Biochemist: A proline sits between two cysteines in a loop of our target, a Zn-ribbon-containing protein from Methanopyri, possibly just one domain of it. The binder is a nanobody, numbered sequentially along its chain.

Target: MSLRCPRCGGPVRPSLDRLECEECEWSKELRSRPRKDTRLKWMKEYARRFLREEFDDCGVSEVIVRGPRGKGAGYLAATVYVDDHHKAIGKDGSRVKEVEEKLETLADELGVPPVRITVHPSSALGRR

Starting nanobody: QVQLQESGGGLVQPGGSLRLSCSASGSISSIYAMGWYRQALGKQRELVANILDDGSTYYIDSVKGRFTISRDNAKNMVYLQMNSLKPEDTAVYFCNAFVFYDDDYGDYEFYWGQGTQVTVSS

The two are predicted to dock like this:
Amino acid sequence: MSLRCPRCGGPVRPSLDRLECEECEWSKELRSRPRKDTRLKWMKEYARRFLREEFDDCGVSEVIVRGPRGKGAGYLAATVYVDDHHKAIGKDGSRVKEVEEKLETLADELGVPPVRITVHPSSALGRR
Amino acid sequence: QVQLQESGGGLVQPGGSLRLSCSASGSISSIYAMGWYRQALGKQRELVANILDDGSTYYIDSVKGRFTISRDNAKNMVYLQMNSLKPEDTAVYFCNAFVFYDDDYGDYEFYWGQGTQVTVSS
């Protein structure tokens, strides 16, 4: 299940006071502050789609986002299964870190834990 | 929870027409949007058309002028009139519904039907 625009089917960016389509003019104003569980659901759904698009050139087989994990506020654990594992990670993990930073702005806006990305080869999918 | 049931698919020659119907049932207080997606063999599911509860519509470019979406809110029905059908319209067509369970807080769900096959061939 993905966070999708009910008008054009495009990506939706959530915030504390609205849902906005990134591809058309659709938006929905929220009259009350979204609950923590809702904001977590939105962040996981947004991250799943964002990561699939961000790593598309590596051949994404699946994206799974779980959590929060860890102590305190924790983090959202994103696992990305790709055909080209080394391309997705980048030199010294630089690509993964850059993508994590792109998601951090939304996580901060929603008041939810940051996303941490682990990349696995597509051949590892289904071993659980 | 909402269940969706499509009907009206079939085999038709190029240039022909079909009318798809979708009924929504279950715990239905208000459906914000209903629409149609399609999935051709070996391809990803793509939007075809949506209609919101205020009657506004959206179509992808490849179907504009040929397809018309309409909705009966009292019956929780959505329809897709497909005219001037082409072989590239061949796909499984899925009804979908977008429901806000608590629109003040932004809680929503997407629901999908089982799909109905549309085949356009000579």

How do they meet?

Structural biologist: Every structure here is a prediction, and every binding outcome is inferred from those structures rather than measured. That proline, target Pro6, lies against binder Tyr32, Ala33 and Phe98. The nanobody's CDR2 covers target Arg7 and Cys8, while its acidic CDR3 reaches target Lys28, Arg31, Arg35 and Lys41.

Biochemist: The first round combines p.Tyr32Phe in CDR1, p.Leu52Ala in CDR2, and p.Tyr105Val and p.Gly106Lys in CDR3. What happens?

Structural biologist: The predicted effect is strongly negative, with no reliable pose to inspect. Binder Tyr32 loses the hydroxyl available for its hydrogen bond to target Trp26, positions 52 and 105 shrink, and lysine brings positive charge toward a basic surface. Any of these could matter.

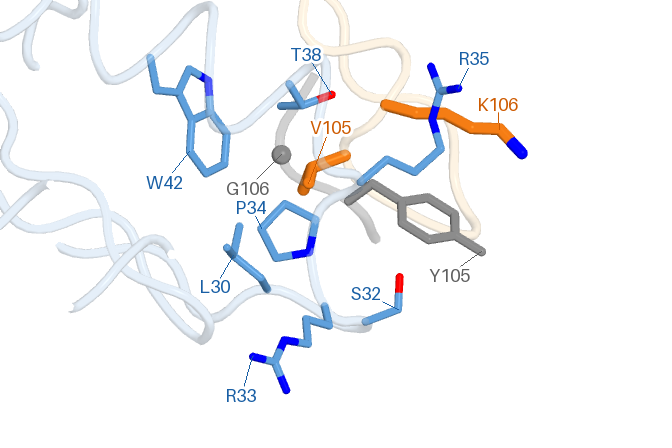
Binder p.Tyr105Val and p.Gly106Lys near target Ser32, Arg35 and Trp42, with old side chains gray, new ones orange and target residues blue. These views use one predicted model apiece and draw its polar contacts as dashes; the description keeps to bonds found in a majority of the models.

Biochemist: What about p.Phe98Tyr, p.Asp103Tyr, p.Tyr105Phe and p.Asp107Ile, all in CDR3?

Structural biologist: That variant is far less likely to bind, by the model, and cannot be placed with confidence. The original aspartates form salt bridges with target Lys28 and Arg35, which neither replacement can do, but no single mutation can be blamed.

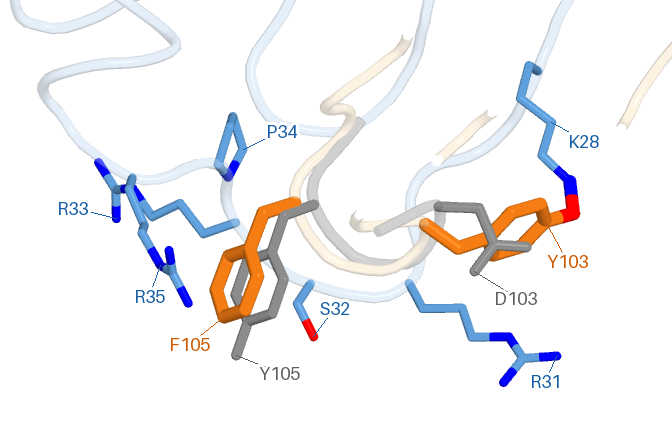
Binder p.Tyr105Phe and p.Asp103Tyr near target Lys28, Arg31 and Arg35.

Biochemist: And p.Asn50Tyr alone, in CDR2?

Structural biologist: It is predicted to diminish binding sharply. Binder Asn50 hydrogen-bonds to the backbone of target Pro6 and Arg7. No dependable pose emerges, but I infer that a large ring cannot fit so close to the main chain.

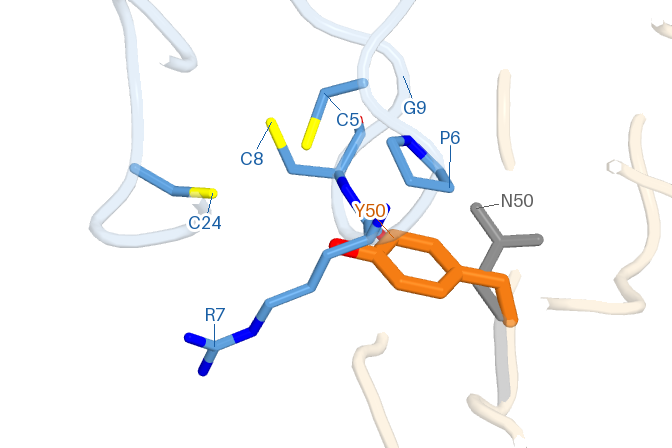
Binder p.Asn50Tyr laid onto the earlier design's pose, beside target Pro6, Arg7 and Cys8.

Biochemist: How does nearby p.Leu52Thr fare?

Structural biologist: Its predicted effect is negative. Leucine rests against target Arg7, whereas threonine only grazes Pro6. Binder Tyr32 also stops packing against target Trp26, and binder Tyr108 loses its backbone hydrogen bond to target Lys41. The longer, nonpolar side chain probably helps seat the loop.

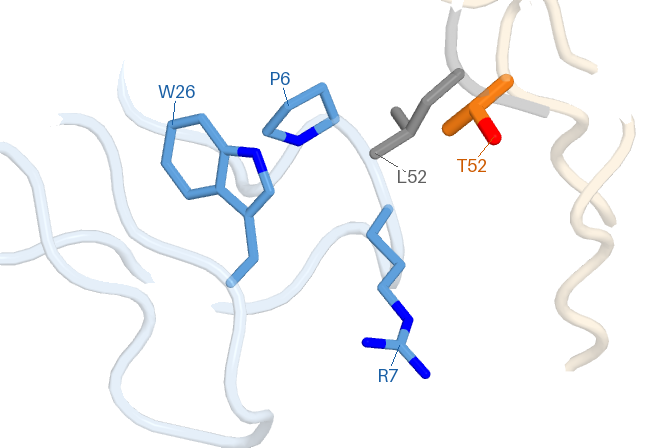
Binder p.Leu52Thr near target Pro6, Arg7 and Trp26.

Biochemist: What does p.Asn50Asp do?

Structural biologist: By the model, it leaves the nanobody much less likely to bind, and its placement becomes uncertain. Aspartate is about the size of asparagine but cannot donate a hydrogen bond. The backbone around target Pro6 and Arg7 may need a donor, or may tolerate charge poorly.

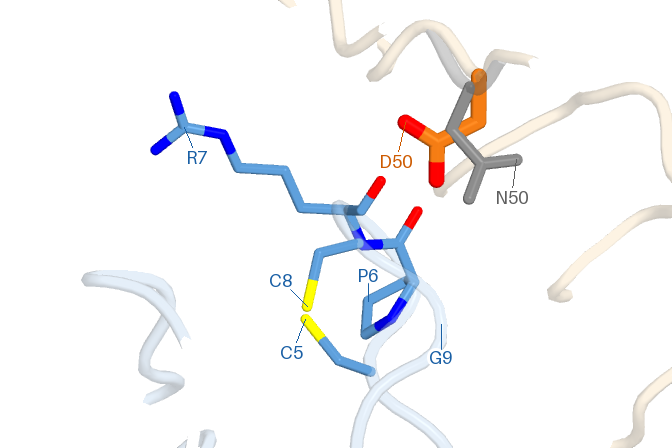
Binder p.Asn50Asp laid onto the earlier design's pose, beside target Pro6, Arg7 and Cys8.

Biochemist: Next come p.Ile28Thr in CDR1 and p.Asp103Glu in CDR3.

Structural biologist: The predicted effect is neutral. Neither residue at binder position 28 touches the target consistently, and Glu103 preserves the salt bridge with target Lys28. Binder Tyr108 gains contact with target Trp42, while binder Asp104 loses its salt bridge to target Arg31. We keep the starting design.

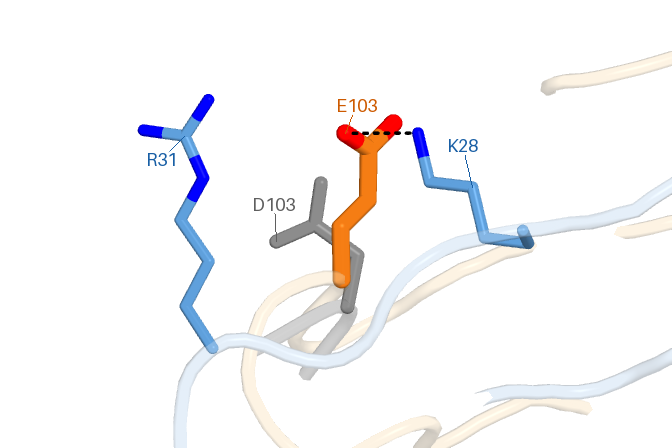
Binder p.Asp103Glu near target Lys28 and Arg31.

Biochemist: And p.Leu52Tyr and p.Tyr58Trp in CDR2, with p.Tyr105His and p.Gly106Leu in CDR3?

Structural biologist: Together they are predicted to diminish binding greatly. Both CDR2 residues grow beside target Arg7, and leucine replaces a glycine that skims target Leu30, Thr38 and Trp42. Crowding is plausible, though without a trustworthy pose I cannot locate it.

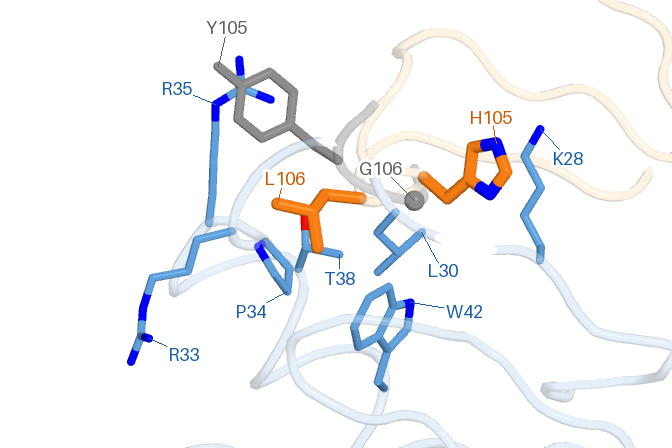
Binder p.Tyr105His and p.Gly106Leu laid onto the earlier design's pose, near target Leu30, Arg35 and Trp42.

Biochemist: What if p.Asp103Asn removes that CDR3 charge?

Structural biologist: Predicted binding is essentially unchanged, so the mutation is not kept. Asparagine gives up the salt bridge and only brushes target Lys28, while binder Tyr108 picks up target Trp42. That bridge seems dispensable, perhaps because water competes for it.

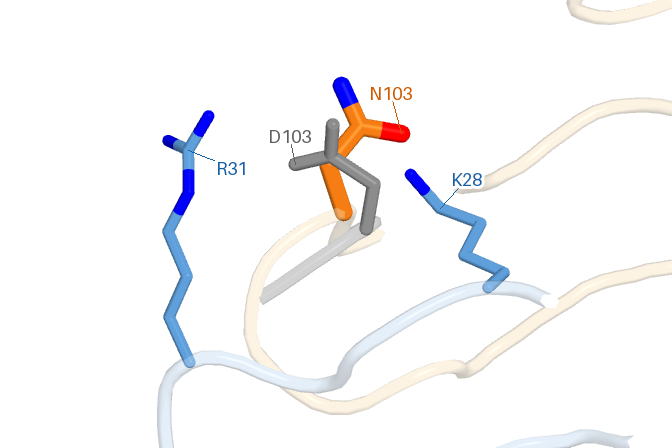
Binder p.Asp103Asn near target Lys28 and Arg31.

Biochemist: How about p.Phe100Thr, also in CDR3?

Structural biologist: The predicted effect is heavily negative, and no convincing pose remains. Phenylalanine lies against target Lys28, whose long aliphatic stem suits a ring. Threonine probably offers too little surface to replace it.

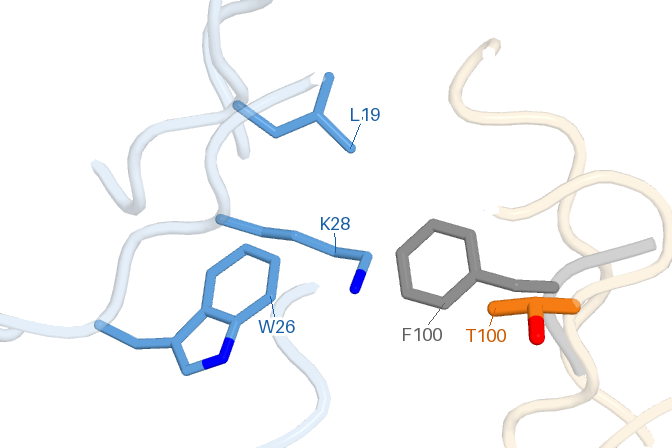
Binder p.Phe100Thr near target Leu19, Trp26 and Lys28.

Biochemist: And p.Tyr105Asp, further along that loop?

Structural biologist: It is about as likely to bind as before, by the model. Tyrosine leans on target Ser32 and Arg35; aspartate touches Pro34 instead, and binder Asp104 loses its salt bridge with target Arg31. A ring appears unnecessary here. The starting design remains the best design so far.

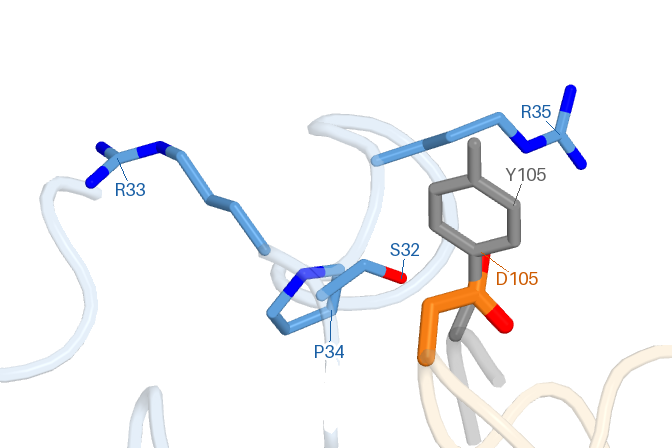
Binder p.Tyr105Asp near target Ser32, Pro34 and Arg35.

Biochemist: Now pair p.Phe100Tyr with p.Glu109Asp in CDR3.

Structural biologist: The pair is predicted to diminish binding. Tyr100 still meets target Lys28, but the shorter Asp109 loses the salt bridge to target Lys41. Backbone hydrogen bonds from binder Asp104 to target Arg31 and binder Tyr108 to target Lys41 also disappear. The loop may shift, and either mutation could be responsible.

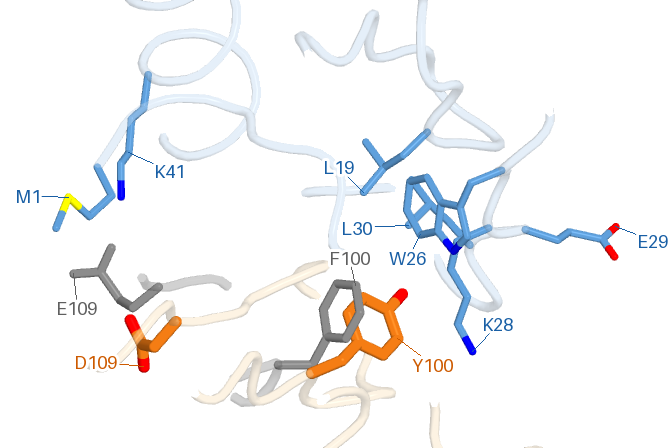
Binder p.Phe100Tyr and p.Glu109Asp near target Leu19, Lys28 and Lys41.

Biochemist: And p.Glu109Asp with its neighbor p.Tyr108His?

Structural biologist: This design is more likely to bind, by the model, and becomes the best design so far. Tyr108 lay against target Leu3 and Leu19, with a backbone hydrogen bond to Lys41. The smaller, more polar histidine instead sits against target Ser2 and hydrogen-bonds to its backbone. Asp109 does reach target Lys41 this time, so its behavior seems to depend on its surroundings. Both mutations carry forward.

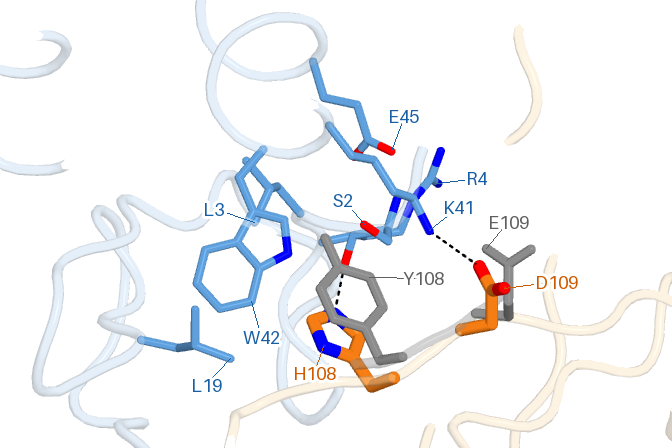
Binder p.Tyr108His and p.Glu109Asp near target Ser2, Leu3, Leu19 and Lys41.

Biochemist: On that background, what does p.Phe110His do in CDR3?

Structural biologist: It is predicted to boost binding, and we keep it. Histidine retains phenylalanine's contacts with target Ser2 and Arg4 and adds a hydrogen bond to the Arg4 backbone. Binder framework residue Trp112 now meets Arg4 too. A ring with polar nitrogens apparently suits this exposed main chain.

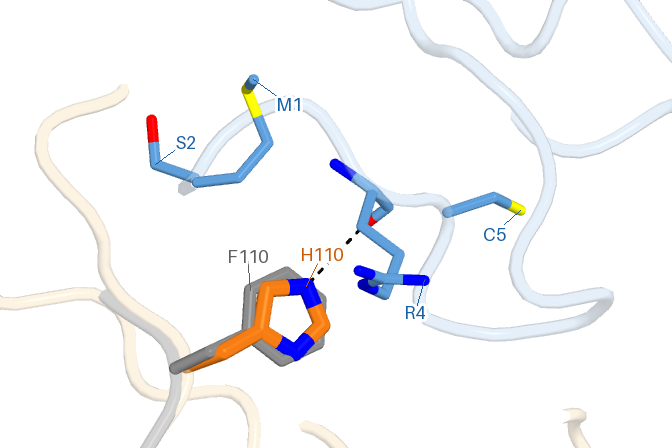
Binder p.Phe110His near target Ser2 and Arg4.

Biochemist: Back in CDR1, what about p.Tyr32Thr?

Structural biologist: The predicted effect is negative. Tyrosine covers target Pro6 and Trp26 and hydrogen-bonds to the latter, while threonine makes no lasting contact, presumably being too short. Binder Phe98 gains target Trp26, and binder Phe100 and His108 gain target Leu19, but these do not appear to compensate.

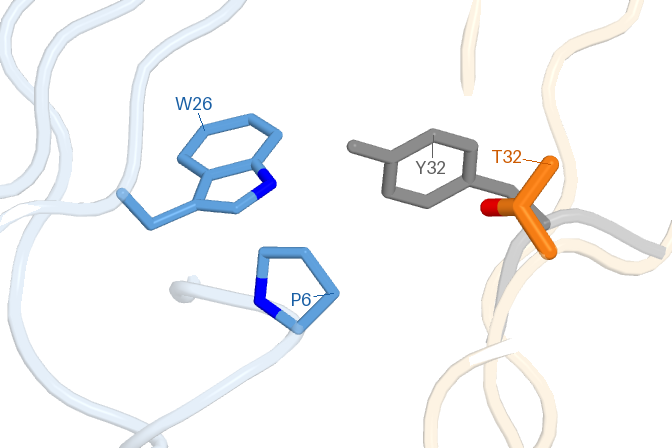
Binder p.Tyr32Thr near target Pro6 and Trp26.

Biochemist: And p.Tyr32Phe together with p.Asp107Lys in CDR3?

Structural biologist: The model makes that variant far less likely to bind, with no credible pose. Phenylalanine cannot make the side-chain hydrogen bond to target Trp26, and lysine reverses a charge paired with target Arg35. Either could hurt; this round does not separate them.

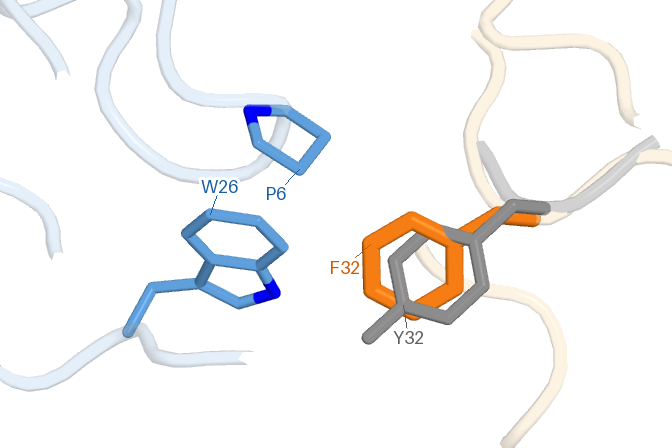
Binder p.Tyr32Phe laid onto the earlier design's pose, beside target Pro6 and Trp26.

Biochemist: What of p.Asn50Ser and p.Tyr58Phe in CDR2, plus p.Phe100Trp and p.Tyr105Asn in CDR3?

Structural biologist: Their predicted effect is positive, making this the best design so far. Ser50, still small and able to donate, keeps the hydrogen bond to the target's Arg7 backbone, though not Pro6. Phe58 holds target Arg7 and Cys8 as tyrosine did. Trp100 extends beyond target Lys28 to Leu19 and Trp26, while Asn105 only skims the loop around Ser32 and Arg35.

Elsewhere, binder Leu52 shifts from target Arg7 to Pro6, binder Leu47 gains target Gly9, and binder His108 loses a contact with target Trp42. Tryptophan's broader coverage is an appealing explanation, but the mutations share the credit.

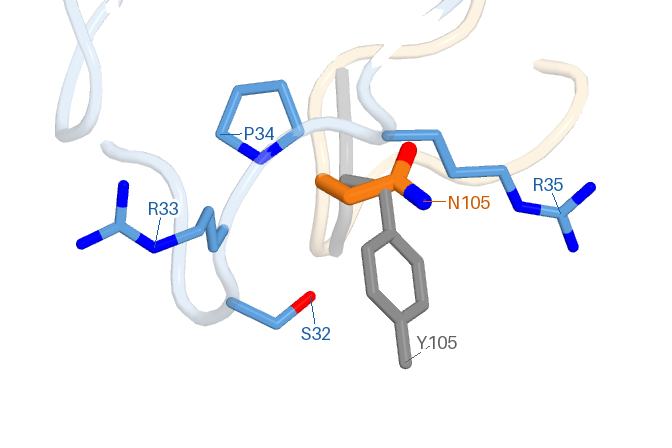
Binder p.Tyr105Asn near target Ser32, Arg33, Pro34 and Arg35.

Biochemist: And p.Asp107Glu with p.His108Tyr in CDR3?

Structural biologist: They are predicted to diminish binding. Asp107 by now just grazes target Thr38; glutamate hydrogen-bonds to it and forms a salt bridge with Arg35. Tyr108 keeps the bond to the target's Ser2 backbone but leans on Leu3 and Leu19 instead, and binder Asn105 gains target Ser32. However, binder Asp109 loses its bridge to target Lys41, and binder Trp112 leaves target Arg4. Those losses may outweigh the gains, though the contacts alone do not settle it.

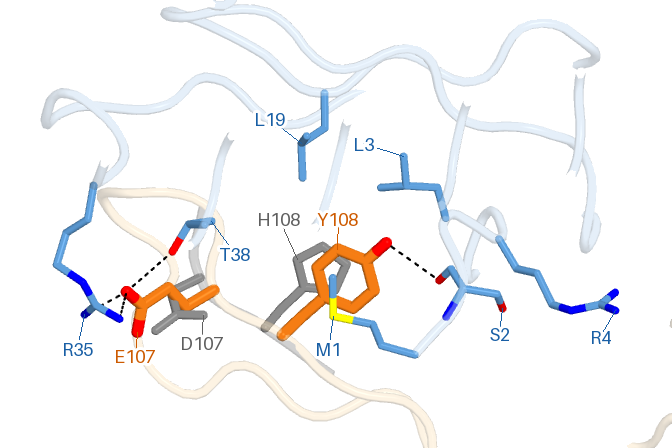
Binder p.His108Tyr and p.Asp107Glu near target Ser2, Leu19, Arg35 and Thr38.

Biochemist: Which design comes out best overall?

Structural biologist: The one carrying p.Asn50Ser, p.Tyr58Phe, p.Phe100Trp, p.Tyr105Asn, p.Tyr108His, p.Glu109Asp and p.Phe110His. By the model, it is far more likely to bind than the start, and its interface is confidently predicted.

Final nanobody: QVQLQESGGGLVQPGGSLRLSCSASGSISSIYAMGWYRQALGKQRELVASILDDGSTFYIDSVKGRFTISRDNAKNMVYLQMNSLKPEDTAVYFCNAFVWYDDDNGDHDHYWGQGTQVTVSS

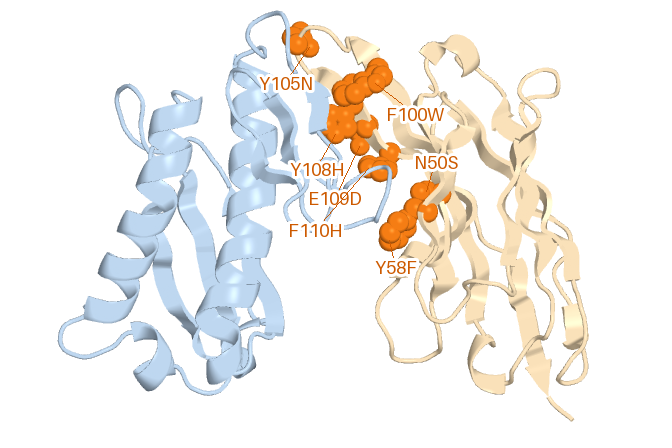
The whole final complex, with the target pale blue, the binder pale orange and side chains that differ from the start as orange spheres.

Biochemist: So what does this target want from a binder?

Structural biologist: Around target Pro6, Arg7 and Cys8, the predictions favor nonpolar cover from binder Leu47, Leu52, Phe58 and Phe98, a tyrosine at 32 that also bonds to target Trp26, and a small, neutral hydrogen-bond donor at 50. They favor a large aromatic at binder position 100, spanning target Leu19, Trp26 and Lys28.

At the target's N-terminus, they favor histidine at binder 110 and, alongside Asp109 paired with target Lys41, at 108, both bonding to backbone. Framework Tyr37 and Trp112 flank target Arg4, and binder Asp104 pairs its backbone with that of target Arg31 and Ser32. Binder positions 103 and 105 look more forgiving.

The predictions argue against bulk or negative charge at binder 50 and against shrinking 32, 52 or 100 to threonine. Lysine at 106 or 107 is also suspect near this basic surface, although it appears only alongside other mutations.